# A Nanobody Against an OB Domain, Edit by Edit

The target is a replication protein A OB domain-containing protein from Brassicaceae.

Target sequence, numbered from its first residue: MKTSEQIPNLSHFNLSHFPDILSQSNVDDVFIDILGEIVGMGEITERKYAGHSTKLLDIQLRDLSETIIECTLWENHAEDVQSYVKNNKTGPVILLGSLMRTKKFNGKISVQNSRFSTKLFLNEEDIDEISEFKKG

Starting nanobody, numbered the same way: EVQLVESGGGLVQPGGSLRLSCAASGRTSSLGIMGWFRQAPGQEREFVALIALSSGRTDYSDSAKGRFTISRDNAKNTVYLQMNSLKPEDTGVYFCAAEYKNDYPRDYWGQGTQVTVSS

This is the structural model for those sequences.
Amino acid sequence: MKTSEQIPNLSHFNLSHFPDILSQSNVDDVFIDILGEIVGMGEITERKYAGHSTKLLDIQLRDLSETIIECTLWENHAEDVQSYVKNNKTGPVILLGSLMRTKKFNGKISVQNSRFSTKLFLNEEDIDEISEFKKG
Amino acid sequence: EVQLVESGGGLVQPGGSLRLSCAASGRTSSLGIMGWFRQAPGQEREFVALIALSSGRTDYSDSAKGRFTISRDNAKNTVYLQMNSLKPEDTGVYFCAAEYKNDYPRDYWGQGTQVTVSS
Repeated sequence: MKTSEQIPNLSHFNLSHFPDILSQSNVDDVFIDILGEIVGMGEITERKYAGHSTKLLDIQLRDLSETIIECTLWENHAEDVQSYVKNNKTGPVILLGSLMRTKKFNGKISVQNSRFSTKLFLNEEDIDEISEFKKG
Repeated sequence: EVQLVESGGGLVQPGGSLRLSCAASGRTSSLGIMGWFRQAPGQEREFVALIALSSGRTDYSDSAKGRFTISRDNAKNTVYLQMNSLKPEDTGVYFCAAEYKNDYPRDYWGQGTQVTVSS
């Protein structure tokens, strides 16, 4: 039995390059995977949508091309990321987000989590893409 | 506004199979993601599977991987959940859910279909 191959392949990520995200105008086709360093974080705020109050957190992500995109995290994702960043102040926080959505508002393109499909990984060492990002 | 109607639930023996259907009607051209959640009595609703309608990309919960398959029939505006190797732990009400391409945080839900796996 080969012990070096016991870790399952956890990833089917199709990562999008941040300059390409920002240059696209077609948000209808874009459920994307993203990978970046958190380089900015606001405070959790609430907004009303159809009479419901929903928590959100705005962050800024930077990829290896040094391109920065705006990212809005909603509900549990907002709380999870804020808690992780506040508790991990000694190094970079690398975020991988699967099945994120692009959005366009007032001509600006940004990303956000989808309602029920996005998974976020923060400094997850078992994910090769995150480990390779930290080396760059 | 989209309406979602689930069907295909029922009673099966452990190890059996069921195929759930979720038919979407109304405003369907703007749908971005559809998926399935389930809820056992006294438990919170949990994610089972999803499909991104434009790309066909899927994702599954750990409990569904390898046993369940989500698919879409574009001509019928319907998504399916093929459930194989069913276990008593799969018992619950299965809800279809949908999210429009450009709306967040809104989602839309069907009324659910009962799946019972008897031991």

Every structure here is a computer model, and every binding outcome is a prediction scored from such models, not a measurement.

## Trial 1: P105D

Q: The starting design is the first incumbent, the best design so far. Its P105, in CDR3, sits only loosely near the target's T54 and R115. Does P105D weaken binding?

A: Yes, it is predicted to, by a plain margin, so the incumbent stays. The model finds no trustworthy placement for D105, so the contacts cannot explain the result. An acid might be expected to suit nearby R115; perhaps the charge fits poorly with the rest of this surface, which includes the target's Y49 and W74.

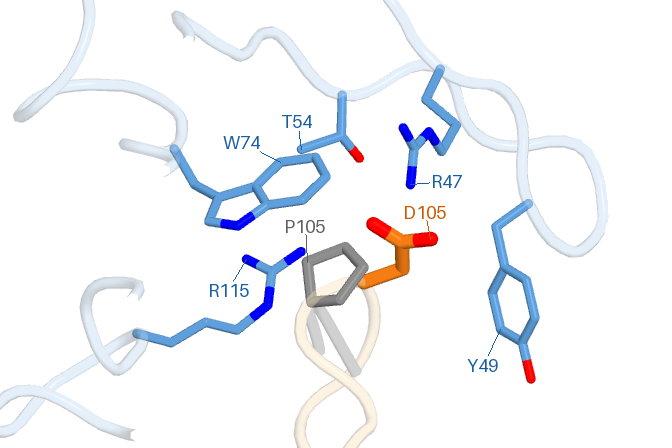
Close-up of P105D, with the old side chain gray, the new one orange and target residues R47, Y49, T54, W74 and R115 blue. These views use one predicted model apiece and draw its polar contacts as dashes; the discussion ignores those that don't recur across predictions.

## Trial 2: S54A

Q: S54, in CDR2, lies at the edge of the interface, in faint contact with the target's D29. Determine whether binding rises after S54A, which removes the hydroxyl.

A: No, it is predicted to stay about flat, and the incumbent stays. A54 keeps the same faint contact with D29. Elsewhere, the binder's Y104 gains a hydrogen bond to E75 and P105 settles against S114, without a visible benefit. The likely reason is that the serine was doing little here to begin with.

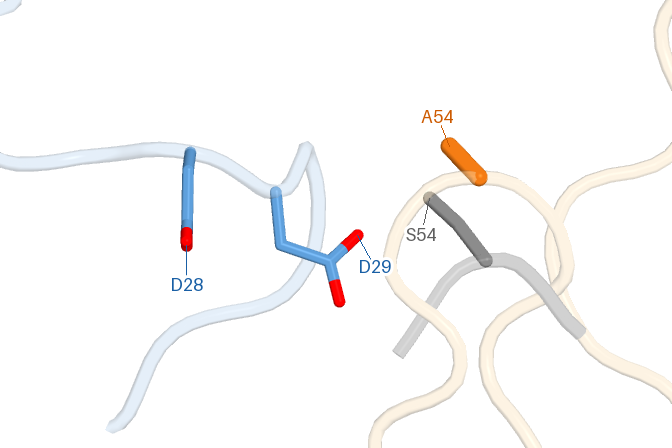
Close-up of S54A, showing target residues D28 and D29.

## Trial 3: P105I

Q: Back to P105 in CDR3, with its loose contacts to T54 and R115. Is the P105I variant, with a larger and more flexible nonpolar side chain, a stronger binder than the incumbent?

A: No, the two are predicted to be about equivalent, and the incumbent stays. I105 does make more contacts: it rests against the target's Y49 and T54, and its backbone hydrogen-bonds to R115. The contacts do not show why these additions bring no gain.

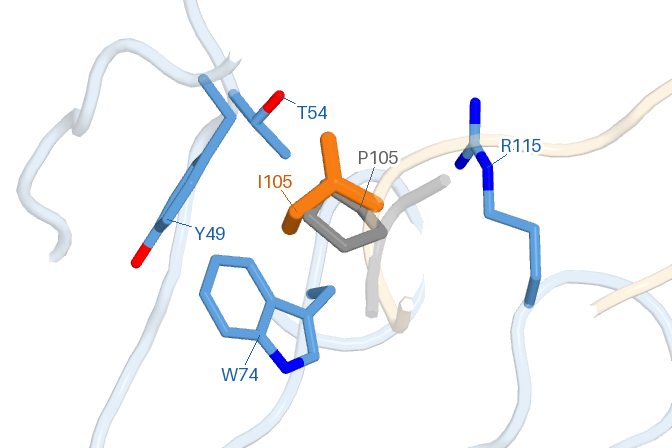
Close-up of P105I, showing target residues Y49, T54, W74 and R115.

## Trial 4: S54I

Q: S54 in CDR2 still has only its faint contact with D29. If we swap in the S54I variant, trading a small polar side chain for a bulky nonpolar one, does the binder hold onto the target any differently?

A: Not really; the predicted hold is about the same, and the incumbent stays. I54 has no lasting contact with the target. A greasy side chain has little to offer an acid such as D29, but little was lost, which again suggests that S54 contributes weakly in this design.

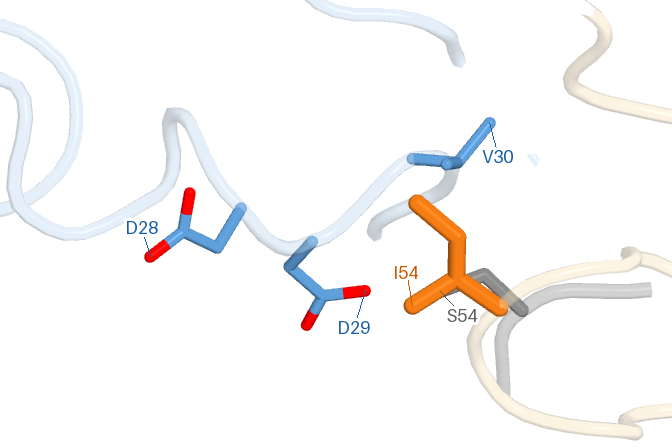
Close-up of S54I, showing target residues D28, D29 and V30.

## Trial 5: K101Y

Q: K101, in CDR3, lies against the target's D28, and its backbone hydrogen-bonds to R101 of the target. Does K101Y, which swaps a positive charge for an aromatic ring, leave the binding affinity intact?

A: Yes, predicted affinity is about intact, and the incumbent stays. Y101 keeps both contacts. That makes sense for the hydrogen bond, which comes from the backbone and so need not depend on the side chain.

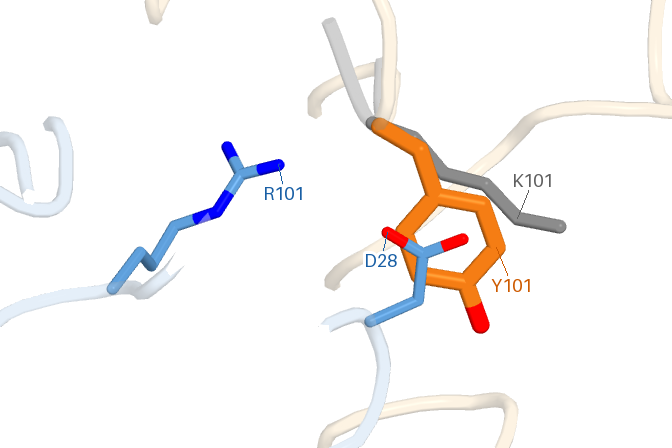
Close-up of K101Y, with the old binder laid onto the new pose and target residues D28 and R101 shown.

## Trial 6: P105F

Q: P105 once more, loosely placed near T54 and R115. How should the P105F variant, which brings in an aromatic ring, be ranked against the incumbent?

A: Above it, by a plain predicted margin, so P105F is carried forward as the new incumbent. F105 rests against the target's Y49, T54 and W74, and its backbone hydrogen-bonds to R115. Y104 also gains a hydrogen bond and side-by-side contact with E75. I105 had reached Y49, T54 and R115 too, but not W74, so the likely advantage is an aromatic ring beside an aromatic residue.

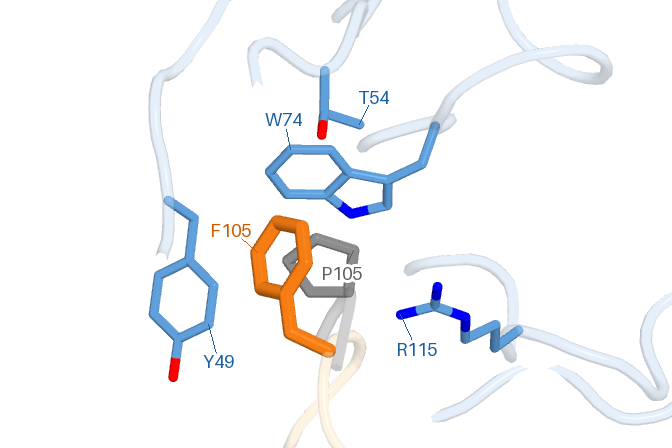
Close-up of P105F, showing target residues Y49, T54, W74 and R115.

## Trial 7: G32A/D59N

Q: G32, in CDR1, lightly meets the target's F31. D59, in CDR2, forms a salt bridge with K119. Does G32A/D59N weaken binding?

A: Yes, plainly, by prediction, and the incumbent stays. N59 only grazes F31 and L99, while A32 grazes R101. The pose shifts, and the binder's R57 loses its salt bridge with D33. Asparagine carries no charge to pair with K119, a probable part of the cost, but the two edits came together and cannot be separated.

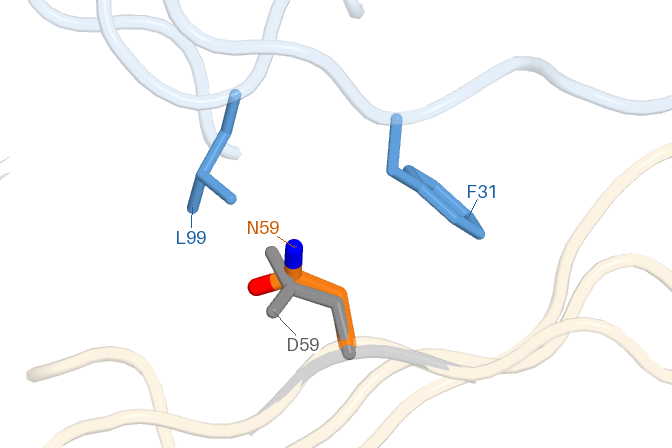
Close-up of D59N from the G32A/D59N variant, with the old binder laid onto the new pose and target residues F31 and L99 shown.

## Trial 8: A52S/N102D

Q: In the incumbent, A52 of CDR2 has no lasting contact with the target, and N102 of CDR3 brushes V30, R101 and T102. Determine whether binding rises after A52S/N102D.

A: Yes, it is predicted to rise plainly, and both edits are carried forward in the new incumbent. S52 hydrogen-bonds to D29, and so now does S54. D102 stays lightly placed near V30 and R101, while F105 loses its backbone hydrogen bond to R115. New polar contact with D29 and an acid near basic R101 both look favorable, but the gain belongs to the pair.

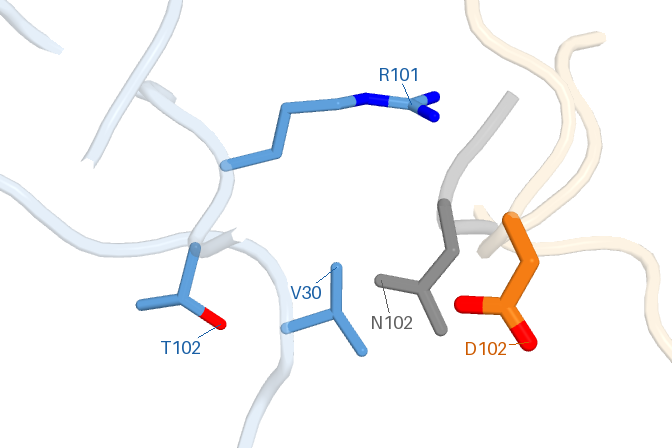
Close-up of N102D from the A52S/N102D variant, showing target residues V30, R101 and T102.

## Trial 9: G32S/R106V

Q: G32 in CDR1 touches F31 lightly, and R106 in CDR3 has no lasting contact with the target. Is the G32S/R106V variant a stronger binder than the incumbent?

A: No, it is predicted to be far weaker, and the incumbent stays. Neither new side chain gets a reliable placement, so the contacts offer no explanation. The old contacts were slight, which shows that a short contact list does not make a position safe to change. Which edit does the harm is unknown.

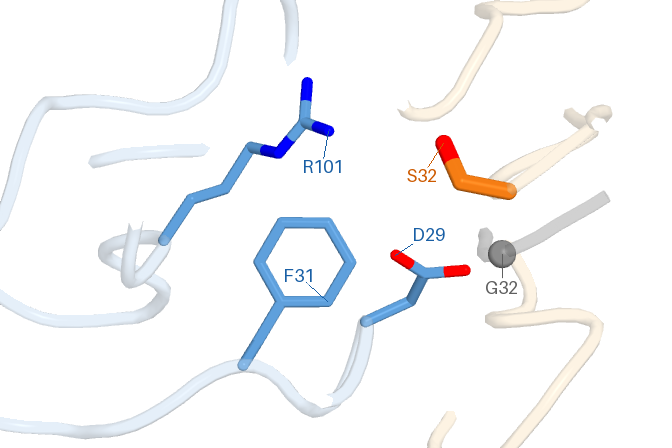
Close-up of G32S from the G32S/R106V variant, showing target residues D29, F31 and R101.

## Trial 10: S55G/E99L

Q: S55 in CDR2 has a faint contact with D29. E99 in CDR3 is far busier: it forms a salt bridge with R101, lies against S114, R115 and F116, and hydrogen-bonds to S117 and to the backbone of R115 and F116. If we swap in the S55G/E99L variant, does the binder hold onto the target any differently?

A: Yes, it is predicted to lose much of its hold, and the incumbent stays. The model gives neither new residue a dependable position. Leucine can form neither a salt bridge nor side-chain hydrogen bonds, so losing E99 is a likely contributor, though S55G came with it.

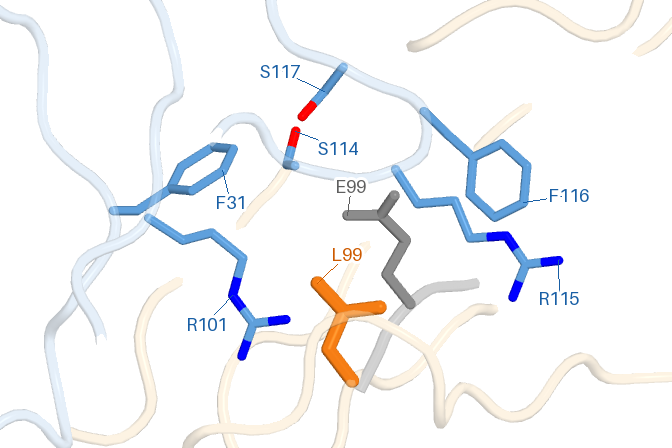
Close-up of E99L from the S55G/E99L variant, showing target residues F31, R101, S114, R115, F116 and S117.

## Trial 11: K101Y

Q: The K101Y edit returns in a changed design. K101 now lies against the target's V30, with its backbone still hydrogen-bonded to R101. Does K101Y leave the binding affinity intact?

A: No, predicted affinity drops plainly, and the incumbent stays. Y101 keeps both contacts, and Y104 even gains one with Q112, so the contacts do not explain the drop. The same edit was neutral in the earlier design: an edit's effect can depend on its background.

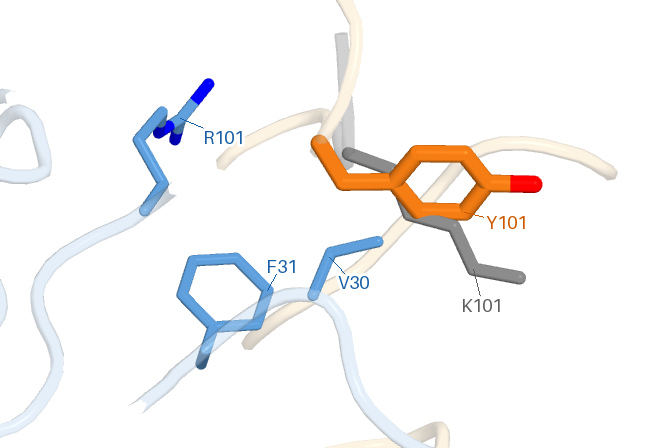
Close-up of K101Y in the later design, showing target residues V30, F31 and R101.

## Trial 12: G32D/D59N

Q: G32 still touches F31 lightly, and D59 still pairs with K119. How should the G32D/D59N variant, which adds an acid in CDR1 and removes one in CDR2, be ranked against the incumbent?

A: Far below it, by prediction, and the incumbent stays. Neither new residue is placed with confidence. As with G32A/D59N, the lost charge opposite K119 is a plausible cause, but position 32 changed both times, so the blame stays shared.

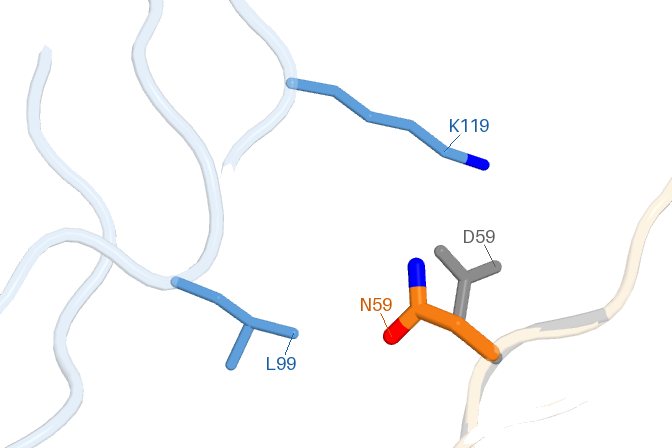
Close-up of D59N from the G32D/D59N variant, laid onto the earlier design's pose, with target residues L99 and K119 shown.

## Trial 13: L50I/S55G

Q: L50, in CDR2, lies against the target's L99 and S117, and S55 faintly meets D29. Does L50I/S55G weaken binding?

A: Yes, by a large predicted margin, and the incumbent stays. Yet I50 touches more of the target than L50 did, adding F31 and F116. G55 loses its faint contact, and E99 loses its hydrogen bond to S117. These changes look too small to account for the drop, and the edits cannot be told apart.

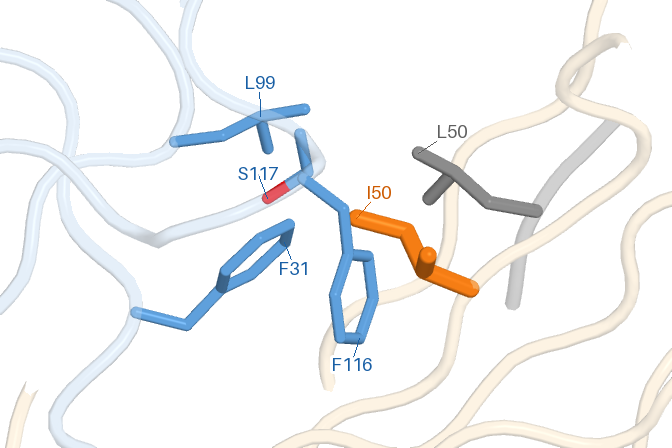
Close-up of L50I from the L50I/S55G variant, showing target residues F31, L99, F116 and S117.

## Trial 14: Y104E

Q: Y104, in CDR3, lies against five target residues: W74, R101, N113, S114 and R115. Determine whether binding rises after Y104E, which gives up the aromatic ring for an acid.

A: Yes, it is predicted to rise by a large margin, and Y104E is carried forward in the new incumbent. E104 itself only grazes R101. Around it, I33 reaches S117, E99 reaches F31, and the backbone of D102 hydrogen-bonds to R101. In exchange, E99 loses hydrogen bonds to S117 and to the backbone of F116, and K101 loses its backbone bond to R101. An acid in the neighborhood of basic R101 and R115 is a likely help, though the contacts do not fully explain so large a gain.

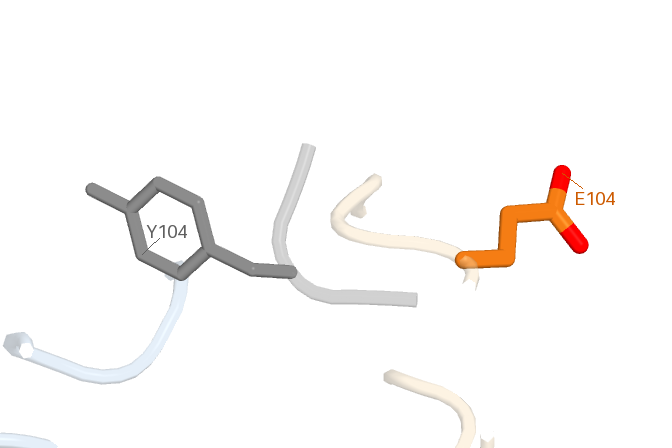
Close-up of Y104E, with the old binder laid onto the new pose and no target residue close enough to be drawn.

## Trial 15: D107W

Q: D107, in CDR3, forms a salt bridge with the target's R115 and also lies against R115 and F116. Is the D107W variant a stronger binder than the incumbent?

A: No, it is predicted to be far weaker, and the incumbent stays. W107 still touches R115 and F116, but the salt bridge is gone. The pose shifts: I33 and A97 lose their contacts with F116, while K101 picks up V30 and a backbone bond to R101. The likely reason is that an uncharged ring, however large, cannot replace the acid's charge.

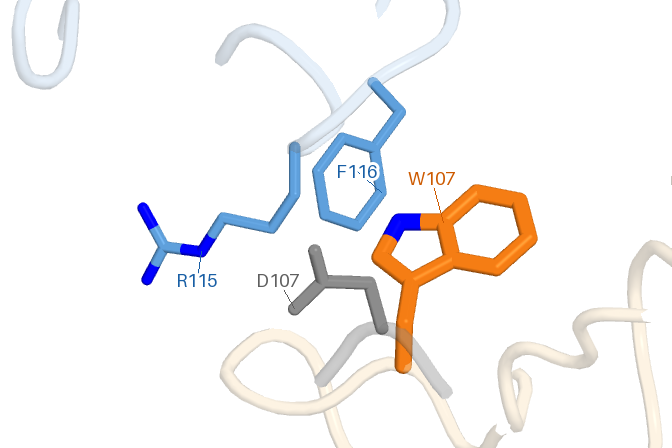
Close-up of D107W, showing target residues R115 and F116.

## The final design

The overall best is the incumbent from trial 14, carrying P105F, A52S, N102D and Y104E. It is predicted to bind far better than the start.

Final nanobody: EVQLVESGGGLVQPGGSLRLSCAASGRTSSLGIMGWFRQAPGQEREFVALISLSSGRTDYSDSAKGRFTISRDNAKNTVYLQMNSLKPEDTGVYFCAAEYKDDEFRDYWGQGTQVTVSS

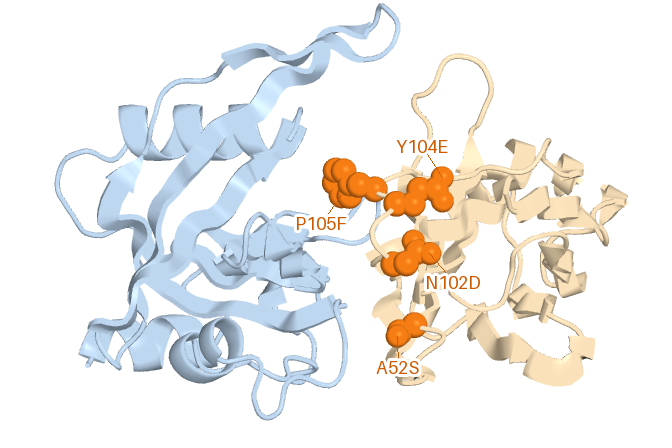
The whole final complex, with the target pale blue, the binder pale orange and the side chains that differ from the start shown as orange spheres.

## What this target wants from a binder

The predictions favor acids facing the target's basic residues. D107 opposite R115 has the clearest support, since D107W was tried alone. E99 opposite R101 and D59 opposite K119 look just as fitting, but their replacements always came with other edits. Glutamate is strongly favored over tyrosine at 104, and aspartate at 102 came in with a gain it shares with S52. In the other direction, the binder's R57 pairs with the target's D33, a contact worth keeping though never tested directly.

Nonpolar side chains suit the target's greasy patches. I33, F37 and A97 meet F116, and L50 meets L99. At 105 the predictions favor an aromatic ring: phenylalanine helps, isoleucine is neutral and aspartate hurts. So acids are not welcome everywhere.

Near D29, small polar side chains at 52 and 54 can hydrogen-bond, but S54 tolerated change in the starting design, so its weight is uncertain.

The predictions advise against removing the acids at 59, 99 and 107, and against K101Y in the improved design. Caution is also due at G32, L50, S55 and R106: edits there appeared only in losing combinations, so their separate effects remain unknown.